# Editing a minibinder against a Microbacteriaceae Dabb family protein

Target sequence: MIVHNIAFKLAETDPRVRAEQTAEFARRIRDLGGKVPGLQSISVGTDVGRIADHYDLVLVSHHDSYEDLEAYQAHPLHVEVIEFGKTIVSARACVDYEVA

Starting binder, 81 residues: SMSEVERYMEERYPERYRRYRRGARIVRRAARRSGMSEEEIERYLRETLEEMARYARESAEFFRRLRRRRRRRRRRREFSR

Predicted complex (target, then binder):
């Protein structure tokens, strides 16, 4: 099993706009659940907002194999979510790890 | 033959449609591996494209709302200074 982790930092500096963008991005990521073959599960957490330099949200997804992760990443709905994210994200950090 | 939604997406959102075409090959392979019939796969892909059209409209609306909010805030600050 592959666990896919990606954290996002948004570019917006106005806290109210940034919070709206974070919420919309999280909603779109969660909307992928149950719609994409090869996506066993997906969750999104938003930062509690106490430390200014923290990233804004993190997704964690589970896939039965790396091939399933690749199919998820190529899925047209995932690509749409990524294209939305590109309009607001300034940085990403990714870790893929294997579990038995 | 091309469906109505395929024609709409190719005309209105050609880059999204090209990405859909490329991704659909990979999605078909994954769906076959999970036991879906060819008929189920094609129905699923058509529904996926319809959802992409909805996502495109929602994105345009979302950013239009944010741009209007930013313009109003700048005008208020400009007038108060």
């Amino acid at each position: 099993m592959i666990v896919h982790n990606i954290a996002f930092k948004l570019a917006e500096t106005d806290p109210r706009v940034r919070a709206e963008q974070t919420a919309e991005f999280a909603r779109r990521i969660r909307d992928l659940g149950g719609k994409v073959p090869g996506l066993q599960s997906i969750s999104v957490g938003t930062d509690v907002g106490r430390i200014a330099d923290h990233y804004d949200l993190v997704l964690v997804s589970h896939h039965d194999s790396y091939e399933d992760l690749e199919a998820y990443q190529a899925h047209p709905l995932h690509v749409e979510v990524i294209e939305f994210g590109k309009t607001i994200v300034s940085a990403r950090a990714c870790v893929d790890y294997e579990v038995a | 033959s091309m469906s109505e939604v395929e024609r709409y997406m190719e005309e209105r959102y050609p880059e999204r449609y090209r990405r859909y075409r490329r991704g659909a090959r990979i999605v078909r392979r994954a769906a076959r591996r999970s036991g879906m019939s060819e008929e189920e796969i094609e129905r699923y892909l058509r529904e996926t494209l319809e959802e992409m059209a909805r996502y495109a409209r929602e994105s345009a609306e979302f950013f239009r709302r944010l741009r209007r909010r930013r313009r109003r805030r700048r005008r208020r600050r400009e007038f108060s200074r």

The binder's second and third helices lie across a mostly helical site on the target. Target A74, H75, P76, L77 and F84 offer packing surfaces, flanked by charged residues such as E20, R27, R28, K35, E67 and E80. Every structure and change in binding described here comes from computation, not measurement. Each round starts from the best design so far, called the template.

## Round 1: A30Y and L66M

Versus the template, the A30Y/L66M variant is probably a much stronger binder. In helix 2, A30 has no lasting contact, whereas Y30 lies against target P37, G38, D68 and A71 and hydrogen-bonds to D68. In helix 3, M66 keeps the contact with target E20 but leaves V17. The tyrosine plausibly fills unused surface, though neither edit is tested alone. Both enter the template.

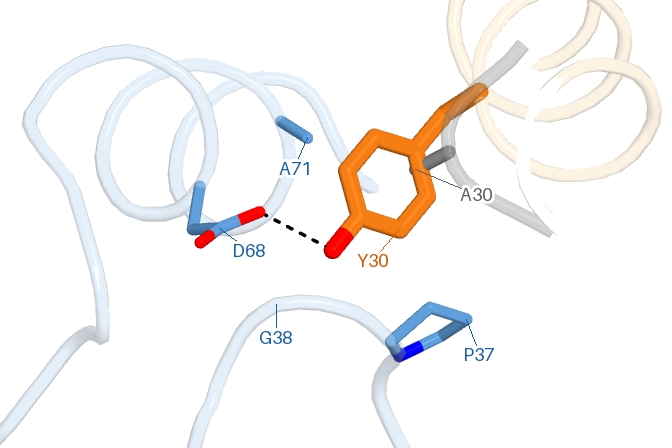
A30Y beside target P37, G38, D68 and A71, with the old side chain gray, the new one orange and target residues blue. In every panel, a dashed line is a polar contact in that particular model; only those that persist from model to model count as bonds in the text.

## Round 2: Y30H and S59P

For predicted binding, Y30H with S59P is strongly detrimental. The smaller H30 still hydrogen-bonds to target D68 and touches P37 and A71, but no longer G38. P59 rests against target R28 without serine's hydrogen bond, and proline may also distort helix 3. The template stays.

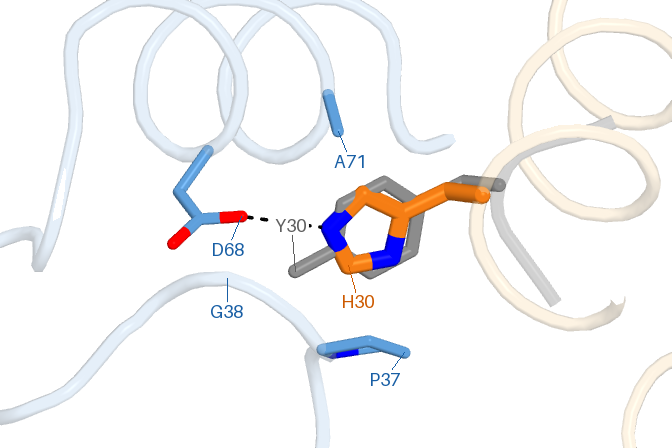
Y30H with target P37, G38, D68 and A71.

## Round 3: Y44P and F63Q

Model output for Y44P with F63Q: essentially unaltered binding. In helix 3, P44 gives up tyrosine's packing on target P37 and H75 and its hydrogen bonds to H75 and the K35 backbone. Q63 only grazes target T87, where phenylalanine covers F84 and T87. The contacts do not explain why these losses are tolerated. Neither edit is kept.

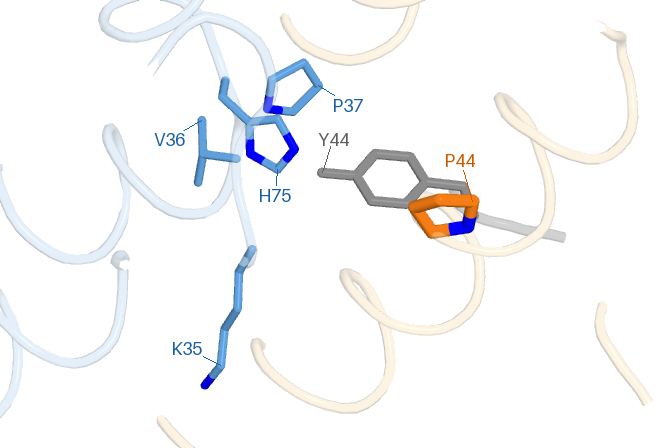
Y44P with target K35, V36, P37 and H75.

## Round 4: Y20V and Y44I

The forecast for Y20V and Y44I against this target is very unfavorable. V20, in helix 2, keeps tyrosine's contact with target P76 and adds V79, while I44 has no steady partner. Binder R19 shifts its salt bridge from target E80 to E83. Since losing the Y44 contacts is tolerated in round 3, suspicion leans toward Y20V. The pair is dropped.

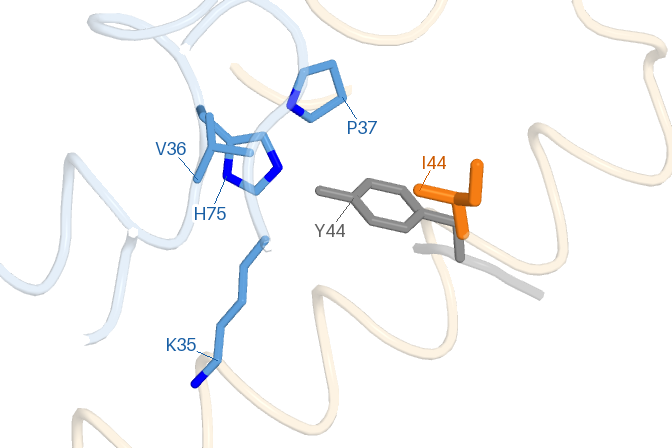
Y44I with target K35, V36, P37 and H75.

## Round 5: E58A and S59A

With E58A and S59A, predicted binding worsens sharply. Binder E58 forms a salt bridge with target R27, and S59 a hydrogen bond with R28; the alanines make only glancing contact. Losing polar partners for these arginines seems to outweigh any relief of repulsion between binder E58 and target E24. The template stays.

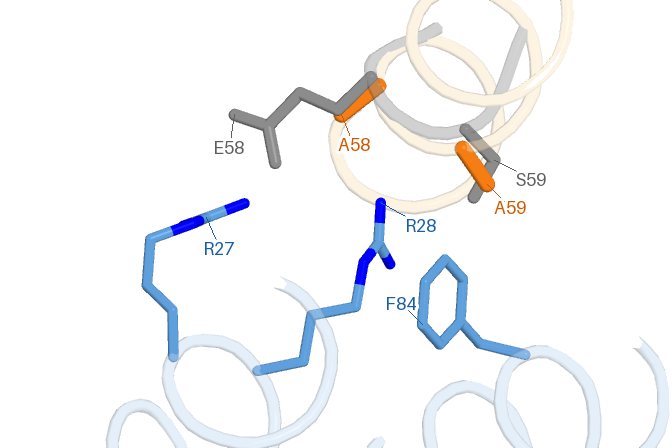
E58A and S59A with target R27, R28 and F84.

## Round 6: G23I and V27I

The G23I/V27I variant is probably a much weaker binder than the template. I23 presses on target A74 and P76, which glycine hardly reaches, and I27 adds P76 to valine's H75 contact. However, binder I26 loses target A74, and Y30 loses packing on G38 and D68. The added bulk may push helix 2 out of position, and it is not retained.

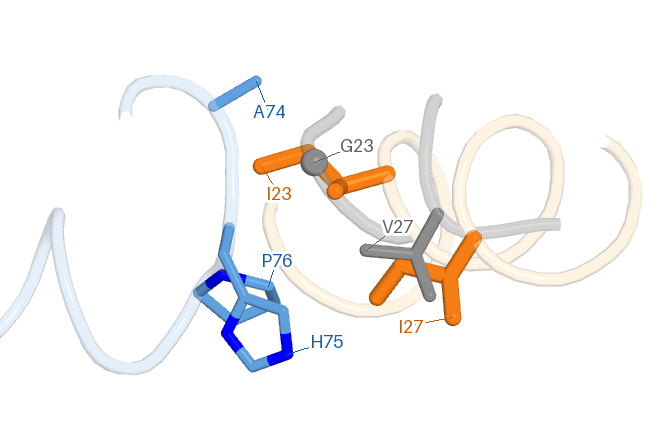
G23I and V27I with target A74, H75 and P76.

## Round 7: F62A and F63Y

In the model, F62A with F63Y is highly detrimental to binding. Binder F62 spans target E20, Q21, E24 and F84, and F63 covers F84 and T87. Neither replacement holds a contact. Given the tolerance of F63Q in round 3, the broad ring of F62 looks like the greater loss, though this is not isolated. Both phenylalanines stay.

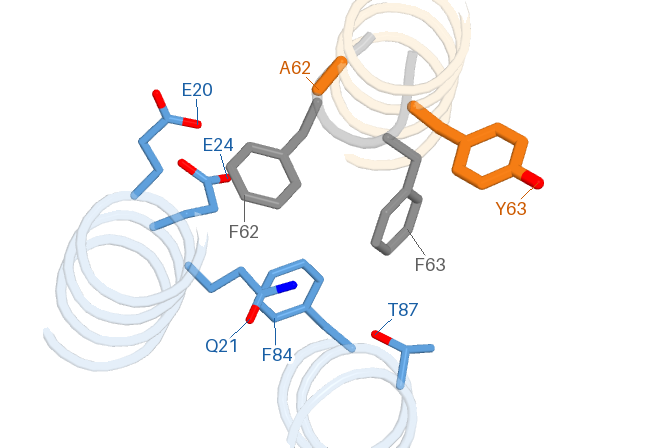
F62A and F63Y with target E20, Q21, E24, F84 and T87.

## Round 8: S59P

Model output for S59P alone: severely impaired binding. The hydrogen bond to target R28 again becomes simple packing, and binder R65 loses its salt bridge to target E20. Proline lacks the backbone NH that a helix needs, so it may disturb helix 3. This edit could account for round 2, leaving the effect of Y30H unresolved. S59 stays.

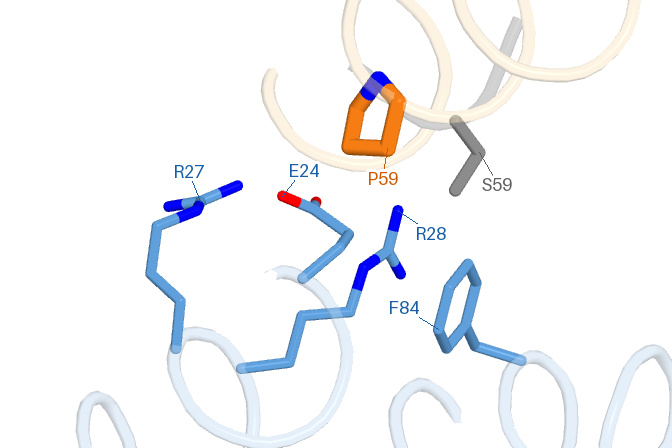
S59P with target E24, R27, R28 and F84.

## Round 9: R33K and S59R

R33K and S59R together have no appreciable predicted effect. K33, in helix 2, preserves the positive charge and the salt bridge to target E67. R59 exchanges the hydrogen bond to target R28 for packing on F84. That bond therefore appears replaceable, which points to the backbone as proline's problem. The template is unchanged.

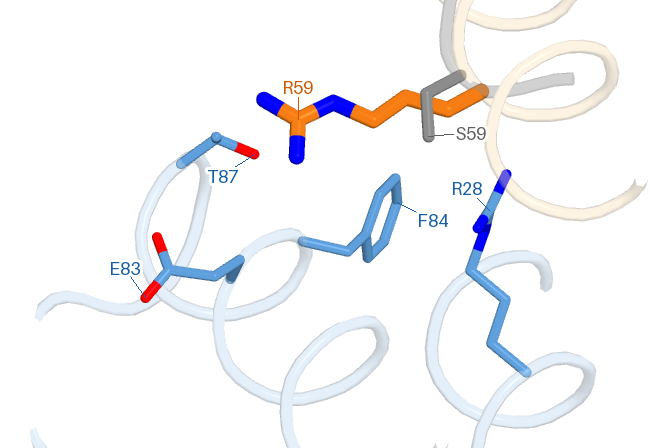
S59R with target R28, E83, F84 and T87.

## Round 10: M52V and S59V

With M52V and S59V, computed binding holds. The shorter V52, in helix 3, keeps target E80 but loses P76. V59 trades the bond to target R28 for contact with F84, while binder E58 gains a salt bridge to R28, perhaps compensating. Neither edit is carried forward.

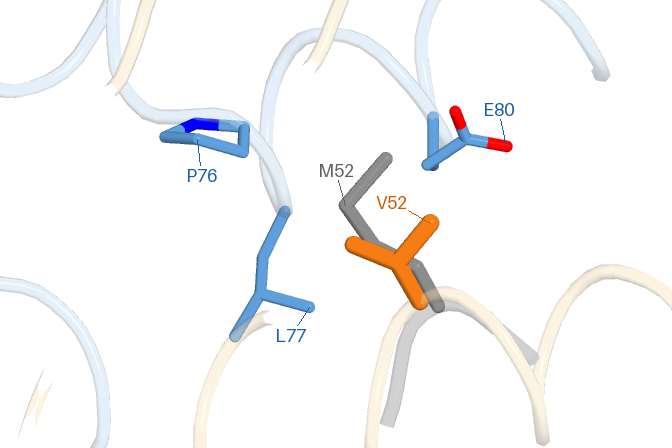
M52V with target P76, L77 and E80.

## Round 11: Y55M

Versus the template, the Y55M variant is probably the stronger binder. In helix 3, Y55 hydrogen-bonds to target D31 and sits against L77 and E80; M55 retains only E80. Binder E51 also no longer lies close to the like-charged target D31. Less repulsion, or an easier fit for a flexible side chain, may help, but the contacts do not settle it. Y55M joins the template.

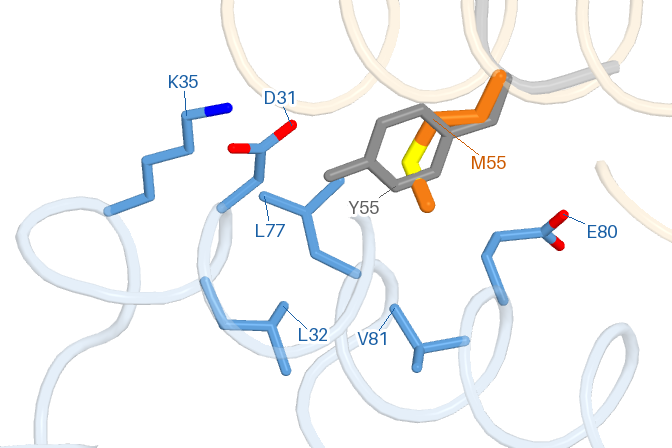
Y55M with target D31, L32, K35, L77, E80 and V81.

## Round 12: E51Y and M55A

For expected binding, E51Y with M55A is heavily detrimental. Y51 keeps the contact with target L77 but swaps the K35 salt bridge for a hydrogen bond to D31. A55 still touches target E80, with much less side chain. Either the lost charge pair or the lost volume could be responsible. The template stays.

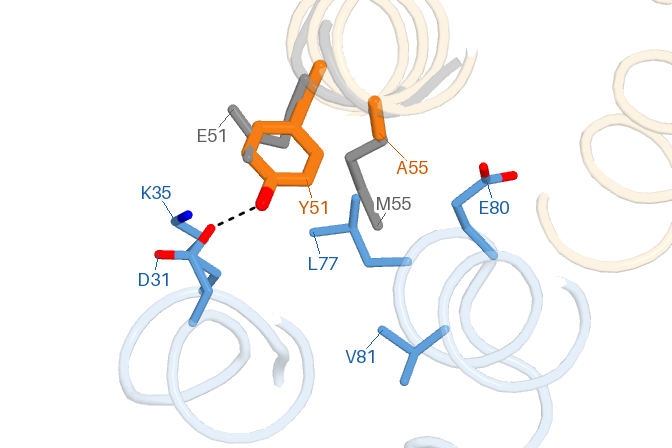
E51Y and M55A with target D31, K35, L77, E80 and V81.

## Round 13: T48G and M52L

Model output for T48G with M52L: impaired binding. Binder T48 rests on target P76 and L77, whereas G48 only brushes P76. L52 keeps target E80 but moves from P76 to V79. Thinner coverage of P76 and L77 is a plausible cause, and glycine may also loosen helix 3. Both edits are discarded.

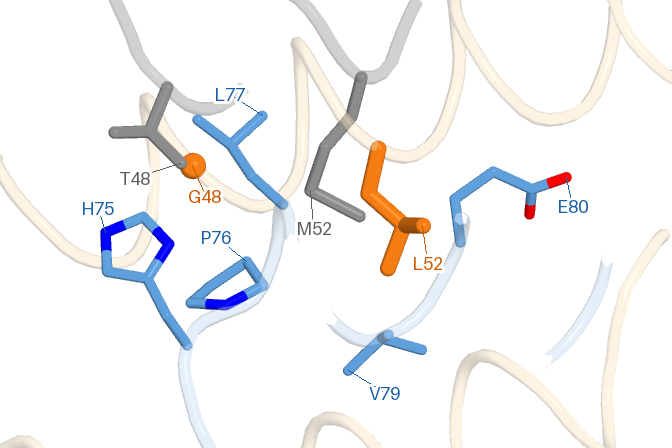
T48G and M52L with target H75, P76, L77, V79 and E80.

## Round 14: A24L and E58K

The prediction for A24L and E58K is strongly unfavorable. L24, in helix 2, skims target P76 just as alanine does. K58 loses the salt bridge to target R27 and brings a positive charge near R28. As in round 5, the result suggests that these arginines favor an acidic partner, although the leucine may contribute. The template stays.

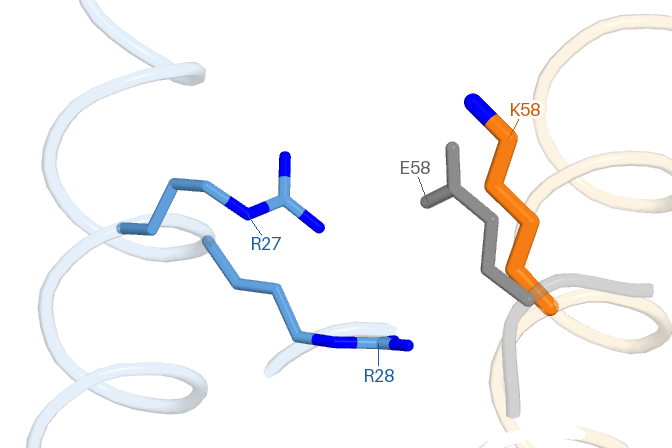
E58K with target R27 and R28.

## Round 15: S34K and R69L

With S34K and R69L, predicted binding improves. In helix 2, S34 has no steady contact, while K34 forms a salt bridge with target D68. In helix 3, L69 packs against target R16 and V17, removing an arginine that sat near the like-charged R16. The R69 salt bridge to target E20 goes, but binder R65 takes up that role. Better charge matching at either position may explain the gain, and both edits enter the template.

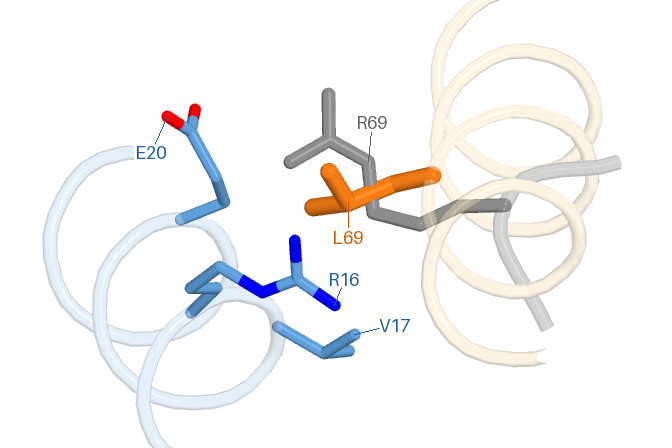
R69L with target R16, V17 and E20.

## Round 16: I26L and Y44Q

The I26L/Y44Q variant is probably about as good a binder as the template. L26 loosens the contact with target A74, and Q44 loses tyrosine's hydrogen bonds, merely grazing target P37. Binder T48 picks up target H75, as in round 3, which may offset the loss. Neither edit is adopted.

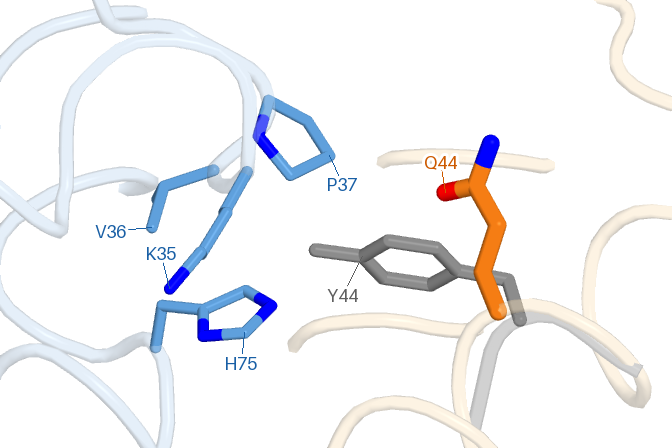
Y44Q with target K35, V36, P37 and H75.

## Round 17: Y20N and E51L

For modelled binding, Y20N with E51L is very detrimental. N20 keeps target P76 and adds a hydrogen bond to E80, while binder R19 switches its salt bridge from E80 to E83. L51 touches target K35 and L77 but cannot pair with the lysine's charge. Both positions also change in earlier large predicted losses, so either could be the cause. The template stays.

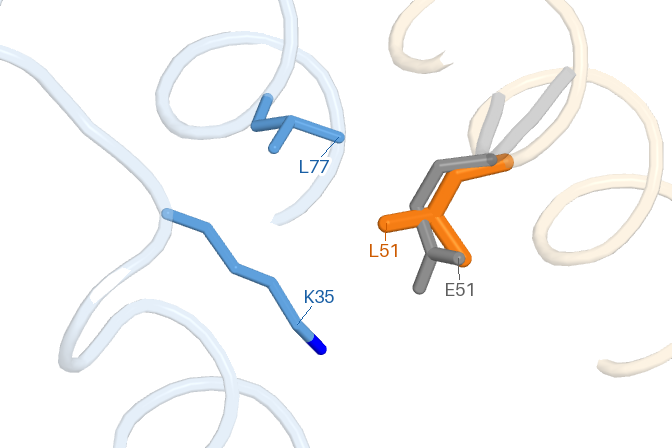
E51L with target K35 and L77.

## What this target wants

The best design is the round 15 variant, carrying A30Y, S34K, Y55M, L66M and R69L. It is predicted to bind far better than the start, with a confidently modelled interface.

Final sequence: SMSEVERYMEERYPERYRRYRRGARIVRRYARRKGMSEEEIERYLRETLEEMARMARESAEFFRRMRRLRRRRRRRREFSR

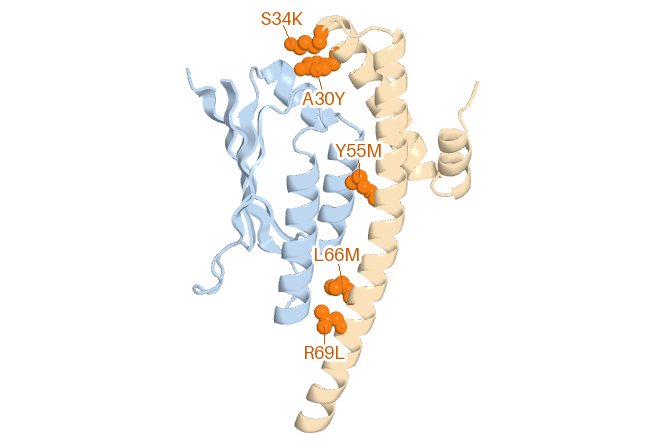
The final complex, with the target pale blue, the binder pale orange and side chains that differ from the start as orange spheres.

The predictions favor aromatic rings at binder position 30, over target P37 and A71, and at 62, across target E20, Q21, E24 and F84. They also favor keeping binder Y20 and T48 against target P76. At binder 55, methionine is preferred to tyrosine, and leucine at 69 appears to suit target R16 and V17.

Matched charges appear to support this packing: binder E51 with target K35, E58 with target R27, and K34 with target D68. Apart from Y55M, these preferences are inferred from paired edits. Binder positions 33, 44, 52, 59 and 63 accept some substitutions with little predicted change.

The predictions argue most directly against proline at binder 59. They also disfavor combined bulk at binder 23 and 27, and variants that strip the side chains at 48 or 62 or remove the acids at 51 or 58.